The target is a TF-B3 domain-containing protein from Euphorbiaceae.

Target sequence: MATAEPNKTPQLNQISNFPIDGEVKYLFTKSLSNGDMVGGLTLIGESHNFFRRGIPNSLSNEIGGIGLDVEIFTPNGKIWNKLRYDHANKIFKLDGIEWDDVVTKNQLKVGDEIDCFSLYHAEVGPQGILSLLVQKAAKEDSDSELMHAAGEK

Starting minibinder sequence: SEEEEEEQEELMEEIARLVESSRSLEELLEGMREAAEGNKALKYFMRHAGYDSPERDLEALIVFLRRVYGRLSEEDRAVLERLREKIERLRQ

Computed backbone of the complex, before any changes:
């Protein structure tokens, strides 16, 4: 049986500045590695297919090229980073020293699980704008039941 | 996309005026909020602005505008550079 992609919803009540009027799509869950603590976040594995579901094709040239500036919202701060595809290693990356501020302000540690979501507003600017939301994963089944209505509007 | 080019041109002209006229970071940021009523991209940004300070909001705005209007003319880049310089002058 193929592993079903979880239909997760973000905890938007903890992120007051997130633009909730767009469509939020779950992208992936990842356990943070040592490399993820400094200089950016590495996105790897079969989750490459999530990009096609959550990222418009119109942005793929820039992501595959010099990198796409994206805003990353977290519970304790937001930053701009570059979303880039590393062709040599066939991995997606969030590149930038600004990620270190997110790690510090959100007290992220190796082994923490994080959820990543995308939001796209096609009507903002000529190509639209892509944003990401990163937060610690909610893991308990009872917690998911209690938090199910967060951000539904 | 002629409508989008017109919106971009009008916004860059307004930013240039705000850079000339504003005397504090707070005044500059408030001018941007007022301009947002006439510009969809800026309205989007202002709905979720709220970095740590007016300086941080304005710095984030520069990155946002470069992202949203990915193909900036040399003139528009100069407007954003003057904005960056103005932020530095007003920070003190």
């Amino acid at each position: 049986m193929a592993t079903a992609e979880p239909n997760k919803t973000p905890q938007l009540n903890q992120i007051s500045n997130f633009p909730i009027d767009g469509e939020v799509k779950y992208l992936f869950t990842k356990s943070l590695s040592n490399g993820d603590m400094v200089g950016g976040l590495t996105l790897i594995g079969e989750s490459h297919n999530f990009f096609r579901r959550g990222i418009p094709n119109s942005l793929s040239n820039e992501i595959g090229g010099i990198g796409l500036d994206v805003e990353i919202f977290t519970p304790n701060g937001k930053i701009w980073n570059k979303l880039r595809y590393d062709h040599a290693n066939k991995i997606f990356k969030l590149d930038g020293i600004e990620w270190d501020d997110v790690v510090t302000k959100n007290q992220l540690k190796v082994g923490d699980e994080i959820d990543c979501f995308s939001l796209y507003h096609a009507e903002v600017g000529p190509q639209g704008i892509l944003s990401l939301l990163v937060q610690k994963a909610a893991k308990e089944d009872s917690d998911s039941e209690l938090m199910h209505a967060a951000g539904e509007k | 996309s002629e409508e989008e080019e017109e919106e971009q041109e009008e916004l860059m002209e307004e930013i240039a005026r705000l850079v000339e006229s504003s005397r504090s970071l707070e005044e500059l940021l408030e001018g941007m909020r007022e301009a947002a009523e006439g510009n969809k991209a800026l309205k989007y940004f202002m709905r979720h602005a709220g970095y740590d300070s007016p300086e941080r909001d304005l710095e984030a705005l520069i990155v946002f505008l470069r992202r949203v209007y990915g193909r900036l003319s040399e003139e528009d880049r100069a407007v954003l550079e003057r904005l960056r310089e103005k932020i530095e002058r007003l920070r003190q």

All structures and binding outcomes here are predictions, with no experimental measurement behind them.

## Mutant 1: G50K and R67G

Introduced into the binder, G50K and R67G lower the predicted affinity, so the starting design remains the baseline. Binder R67, on helix 4, forms a salt bridge with target E62 and rests against target L68, D69, W80 and I129, while loop residue G50 only grazes the target. The mutant has no reliable bound structure. Losing the arginine's contacts is a plausible cause, but the new lysine may contribute.

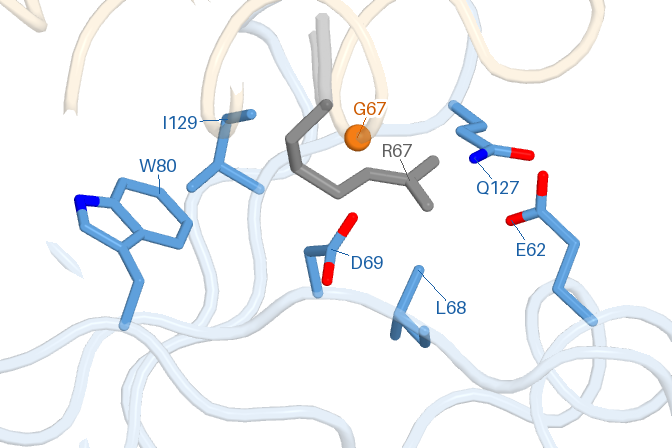
R67G beside target E62, L68, D69, W80 and I129, with the old side chain in gray, the new residue in orange and target residues in blue. Throughout, dashed lines are the polar contacts of just the one model drawn; the text follows the consensus of the predictions, so the two can differ.

## Mutant 2: R47T

If you make R47T in this binder, predicted binding stays about the same, and the baseline is kept. The arginine on helix 3 pairs with target D21, whereas threonine finds no lasting partner. That salt bridge appears dispensable, as ion pairs often are when water competes for both charges.

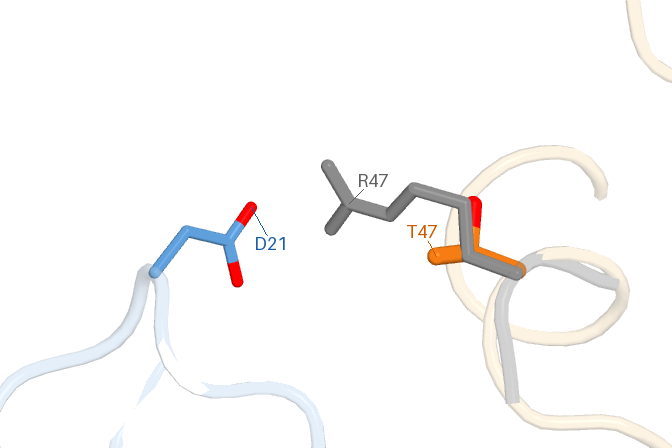
R47T beside target D21.

## Mutant 3: Y44S and H48Y

With Y44S and H48Y in place, predicted binding falls sharply. Binder Y44, on helix 3, lies against target P19, H121, V124 and I129. In the following loop, binder H48 touches target N17, P19 and F73 and makes a backbone hydrogen bond to target K78. The mutant cannot be placed with confidence, and either the lost ring at 44 or the larger ring at 48 could be responsible.

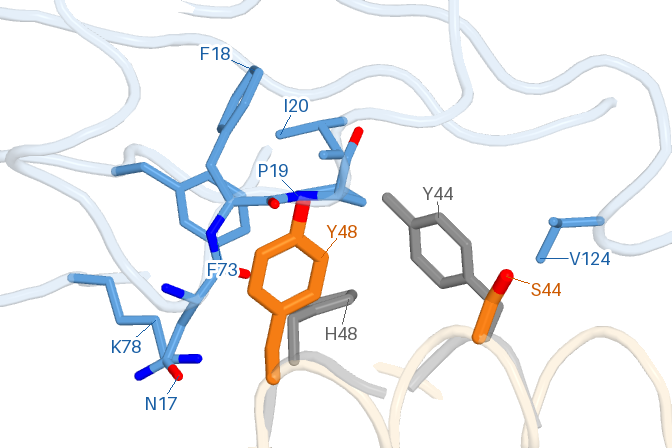
Y44S and H48Y overlaid on the baseline pose, near target N17, P19, F73, K78 and V124.

## Mutant 4: R47Y and R67Y

If R47Y and R67Y are made, the baseline is expected to remain by far the better binder. The mutations remove the charges that pair with target D21 and E62, respectively, and no dependable complex emerges. Since binder position 47 tolerates threonine, suspicion falls more on 67, although this pair does not separate the effects.

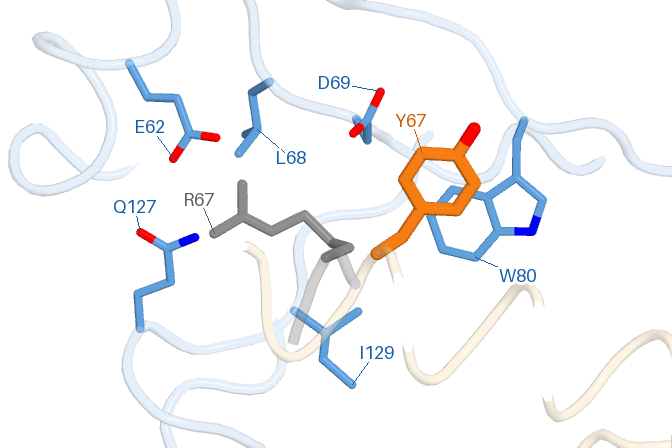
R67Y among target E62, L68, D69, W80 and I129.

## Mutant 5: Y44Q

As long as Y44Q is included, the binder is predicted to underperform the baseline. The tyrosine covers target P19, H121, V124 and I129, but with glutamine the binding mode becomes uncertain. This single mutation suggests that the largely nonpolar patch suits a broad aromatic ring better than a flexible amide.

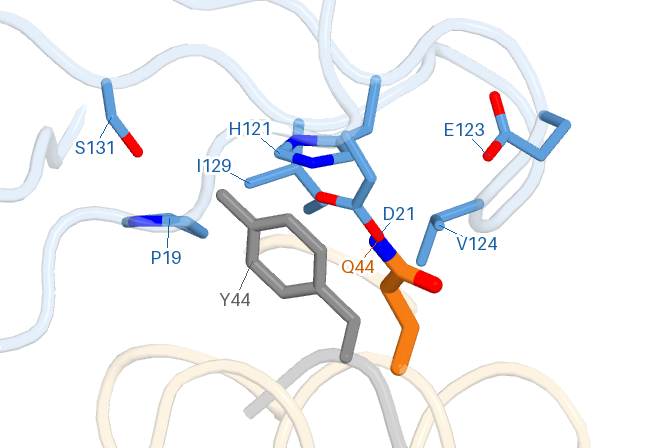
Y44Q with target P19, H121, V124 and I129.

## Mutant 6: V63T and F64Q

For V63T with F64Q, the computed consequence for complex formation is a loss. Both original residues on binder helix 4 touch target W80, and F64 also reaches target V124 and I129. Their polar replacements yield no trustworthy pose. Weaker hydrophobic packing is a likely explanation, with each mutation's share unknown.

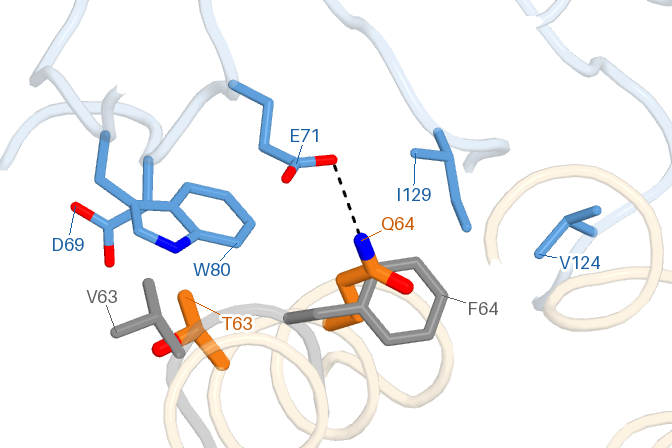
V63T and F64Q near target W80, V124 and I129.

## Mutant 7: M46F and A60S

Introduced together, M46F and A60S improve the predicted affinity, and this mutant becomes the baseline. On binder helix 4, A60 only brushes target W80, whereas serine forms a hydrogen bond to it. Position 46, on helix 3, has no persistent target contact before or after, and binder D52 loses its salt bridge to target K105. The new hydrogen bond may explain the gain, but F46 could also act through the binder's own fold.

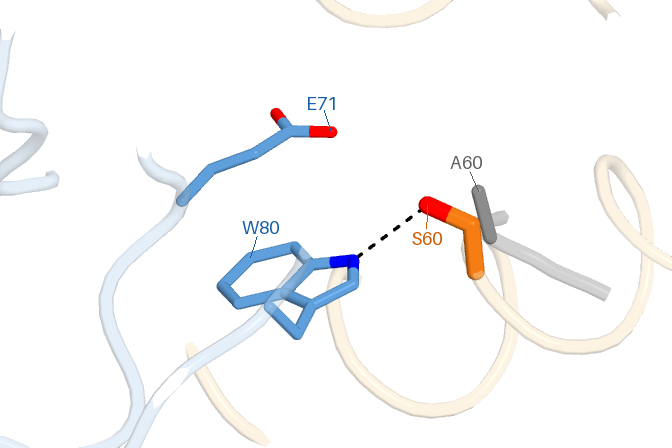
A60S beside target E71 and W80.

## Mutant 8: R56K

If you make R56K, modelled binding hardly moves, and the mutation is not kept. Binder R56, on helix 4, sits near the like charge of target K105, while lysine makes no consistent target contact. Any relief of repulsion seems too small to matter, perhaps because the positive charge remains.

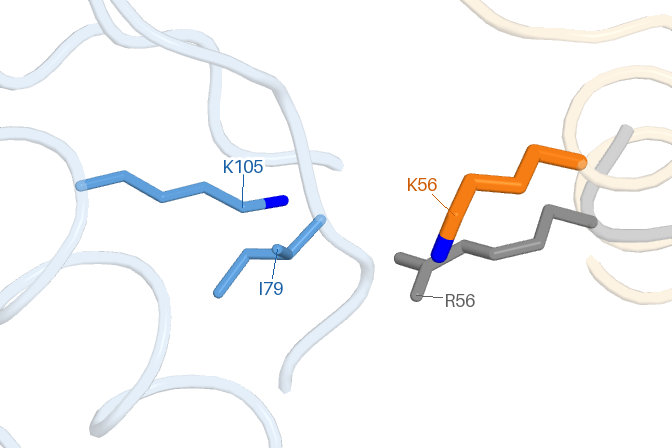
R56K near target I79 and K105.

## Mutant 9: Y51S and R56E

With Y51S and R56E in place, predicted binding falls. Binder loop residue Y51 leans on target K78, a contact that serine gives up. Glutamate at 56 might seem a natural partner for target K105, but no stable pairing forms. The mutant thus appears to surrender useful packing without compensation, though neither mutation is tested alone.

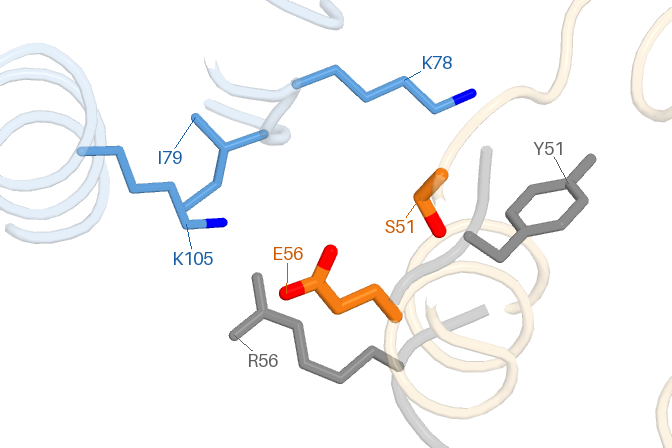
Y51S and R56E with target K78, I79 and K105.

## Mutant 10: V63H and R67S

If V63H and R67S are made, the baseline is predicted to be outperformed by a wide margin, and both are carried forward. Binder V63 rests against target D69 and W80; histidine keeps the W80 contact and forms a hydrogen bond to D69. At binder position 67, arginine's salt bridge to target E62 and its packing with L68 and I129 disappear. Serine instead sits against target D69, hydrogen-bonds to its backbone and makes a backbone hydrogen bond to target Q127. Binder Y69 also regains a contact with target P126 seen in the starting design.

A small residue at 67 may let helix 4 settle closer and form short polar contacts, but the credit belongs to the pair.

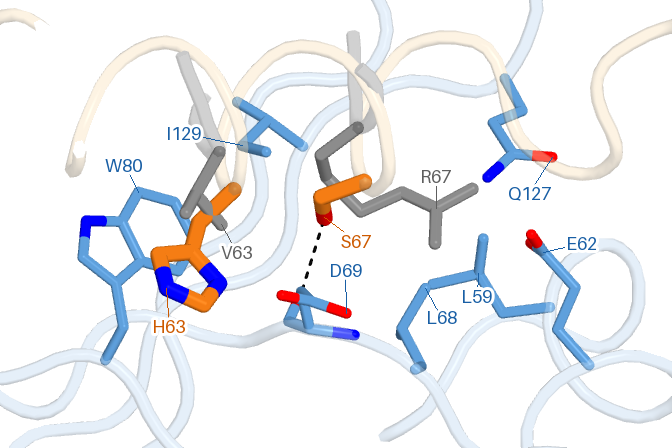
V63H and R67S among target E62, L68, D69, W80, Q127 and I129.

## Mutant 11: H63R

As long as H63R is included, the binder is expected to track the baseline closely, so histidine stays. Arginine still lies against target W80 and replaces the hydrogen bond to target D69 with salt bridges to D69 and E98. Either side chain apparently serves, and the extra ion pairing may be offset by the cost of desolvating and ordering arginine.

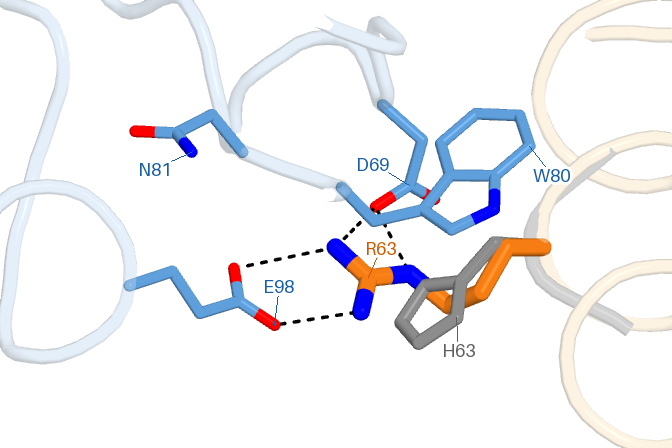
H63R with target D69, W80 and E98.

## Mutant 12: Y44T and S67M

For Y44T with S67M, the predicted effect on complex formation is a loss. Threonine scarcely reaches target V124 and I129 and lacks the tyrosine's contact with target H121. Methionine keeps the backbone hydrogen bond to target Q127 and packs against target D69, W80, I129 and L130, but loses serine's bond to the D69 backbone. Binder A49 and Y51 gain contacts too, yet these additions seem not to repay what is lost at 44, 67 or both.

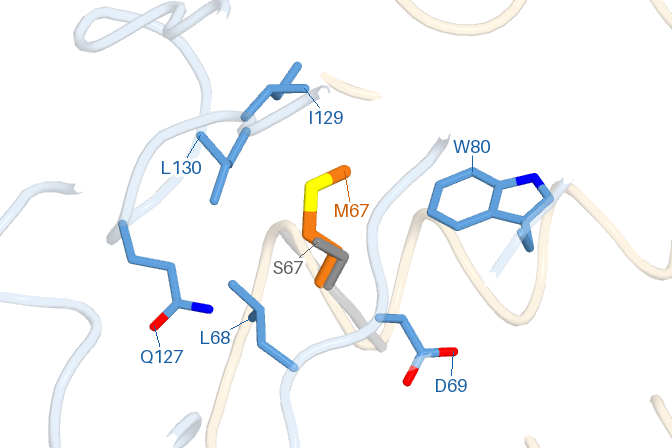
S67M among target D69, W80, Q127, I129 and L130.

## Mutant 13: S60E

Introduced into the binder, S60E severely compromises the predicted affinity. Glutamate still touches target W80 but lacks serine's hydrogen bond to it, and a new contact between binder S67 and that tryptophan does not rescue the design. A longer, charged side chain probably fits poorly here, and nearby target E71 may repel it.

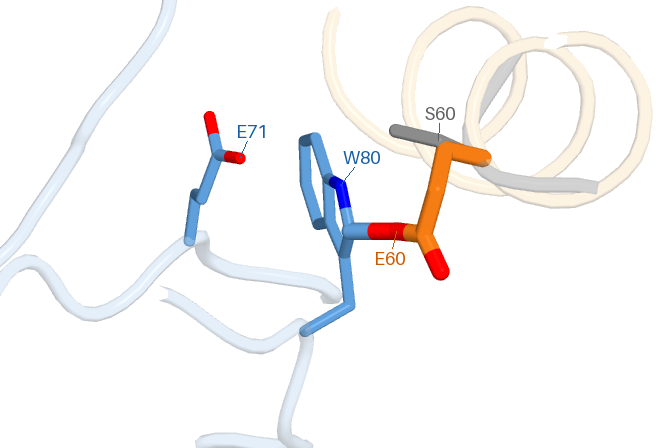
S60E beside target E71 and W80.

## Mutant 14: A49K

If you make A49K, predicted binding goes up, and the mutant becomes the baseline. Alanine in this binder loop only skims target K78, whereas lysine lies against target N17 and makes a backbone hydrogen bond to K78. Binder Y51 gains packing with target E71, as does binder F64 with target V124. No salt bridge appears, so the benefit may come from a better seated loop more than from charge.

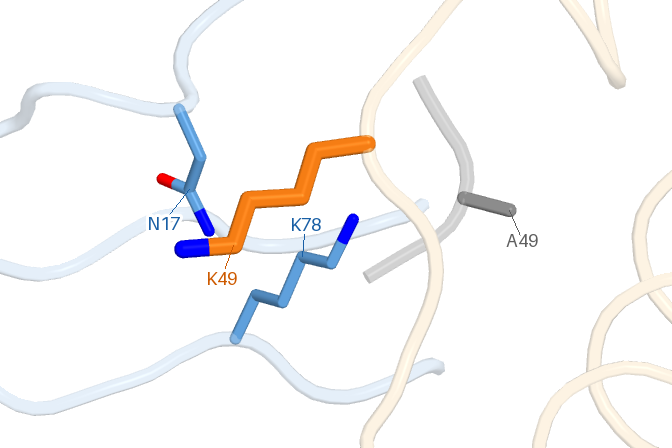
A49K with target N17 and K78.

## Mutant 15: S67Y

With S67Y in place, computed binding falls steeply. Binder S67 fits against target D69, with hydrogen bonds to that residue's backbone and to target Q127; the tyrosine mutant has no convincing bound arrangement. A rigid ring is probably too bulky this close to the target's main chain, a reading consistent with mutant 4.

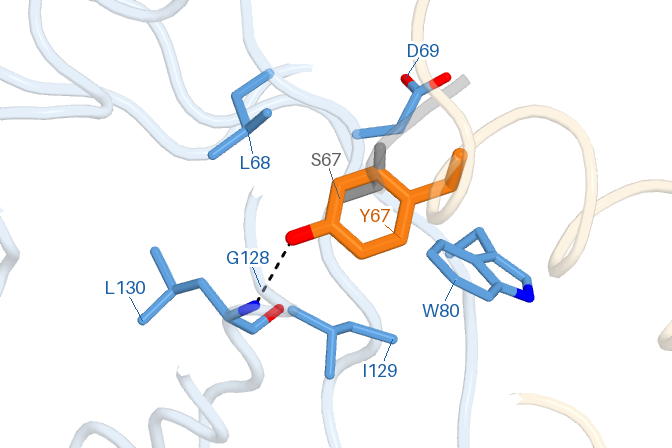
S67Y among target L68, D69, W80, G128, I129 and L130.

## Mutant 16: R47D and Y69L

If R47D and Y69L are made, the baseline is predicted to remain much the stronger binder. Binder R47 now has only a glancing contact with target D21, and aspartate has no regular partner. On helix 4, leucine touches target P126 as tyrosine does, while binder Y51 loses its packing with target E71. These modest changes do not explain so large a drop, although repulsion between the new aspartate and target D21 may contribute.

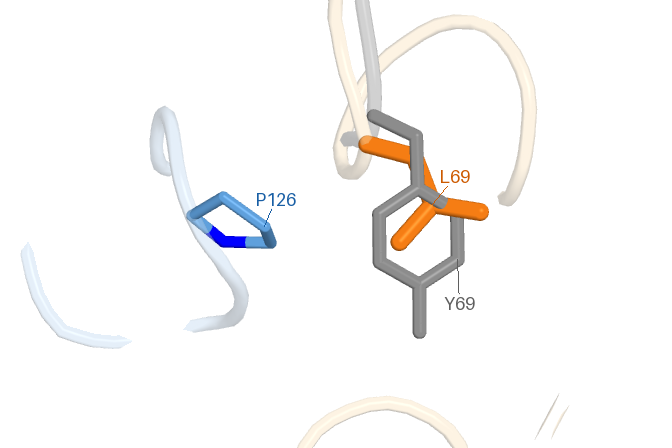
Y69L beside target P126.

## Mutant 17: E4R and R56V

As long as E4R and R56V are included, the binder is expected to fall short of the baseline. On helix 1, arginine keeps E4's contact with target P126 and adds a hydrogen bond to the backbone of target G125. Valine loses R56's faint contact with target K78. Elsewhere, binder K49 loses its backbone bond to K78, and binder Y51 its hydrogen bond and packing with target E71. A disturbed loop may account for the decline, with either mutation as the cause.

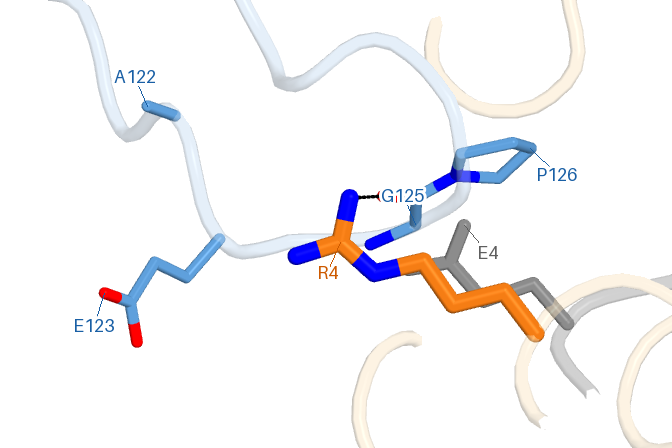
E4R near target G125 and P126.

## The resulting design

The best design is mutant 14, which carries M46F, A49K, A60S, V63H and R67S. It is predicted to bind far better than the starting design, and its interface is modelled with confidence.

Final sequence: SEEEEEEQEELMEEIARLVESSRSLEELLEGMREAAEGNKALKYFFRHKGYDSPERDLESLIHFLRSVYGRLSEEDRAVLERLREKIERLRQ

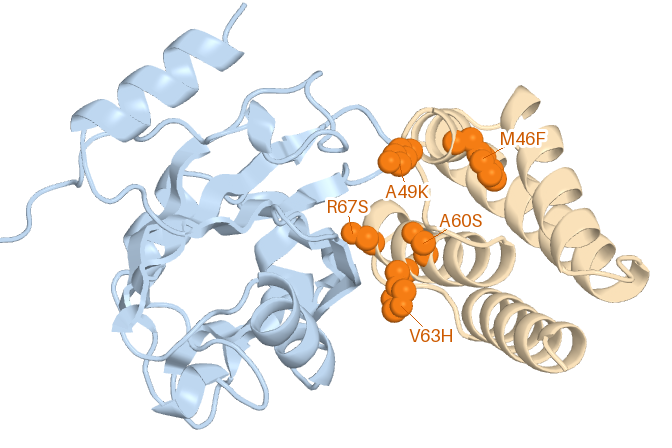
The whole final complex, with the target in pale blue, the binder in pale orange and side chains that differ from the start as orange spheres.

## What the target asks of a binder

The predictions favor aromatic residues at binder positions 44 and 64, covering target V124 and I129, with Y44 also hydrogen-bonding to target H121 and F64 meeting target W80. Beside this patch they favor polar residues on helix 4: serine at 60 for target W80, histidine or arginine at 63 for target D69, and serine at 67 against the target backbone. Binder V68 adds a main-chain hydrogen bond to target Q127, while binder E4 and Y69 touch target P126. In the binder loop, the favored arrangement has H48 against target P19, lysine at 49 engaging target N17 and K78, and tyrosine at 51 on target E71 and K78.

The clearest things to avoid in the binder are glutamine at 44, glutamate at 60 and tyrosine at 67, each of which weakens predicted binding alone. Paired mutations caution, less firmly, against shrinking Y51, making F64 polar or placing an acid at 47. Salt bridges offer little predicted advantage here, and the best design relies instead on close packing and hydrogen bonds.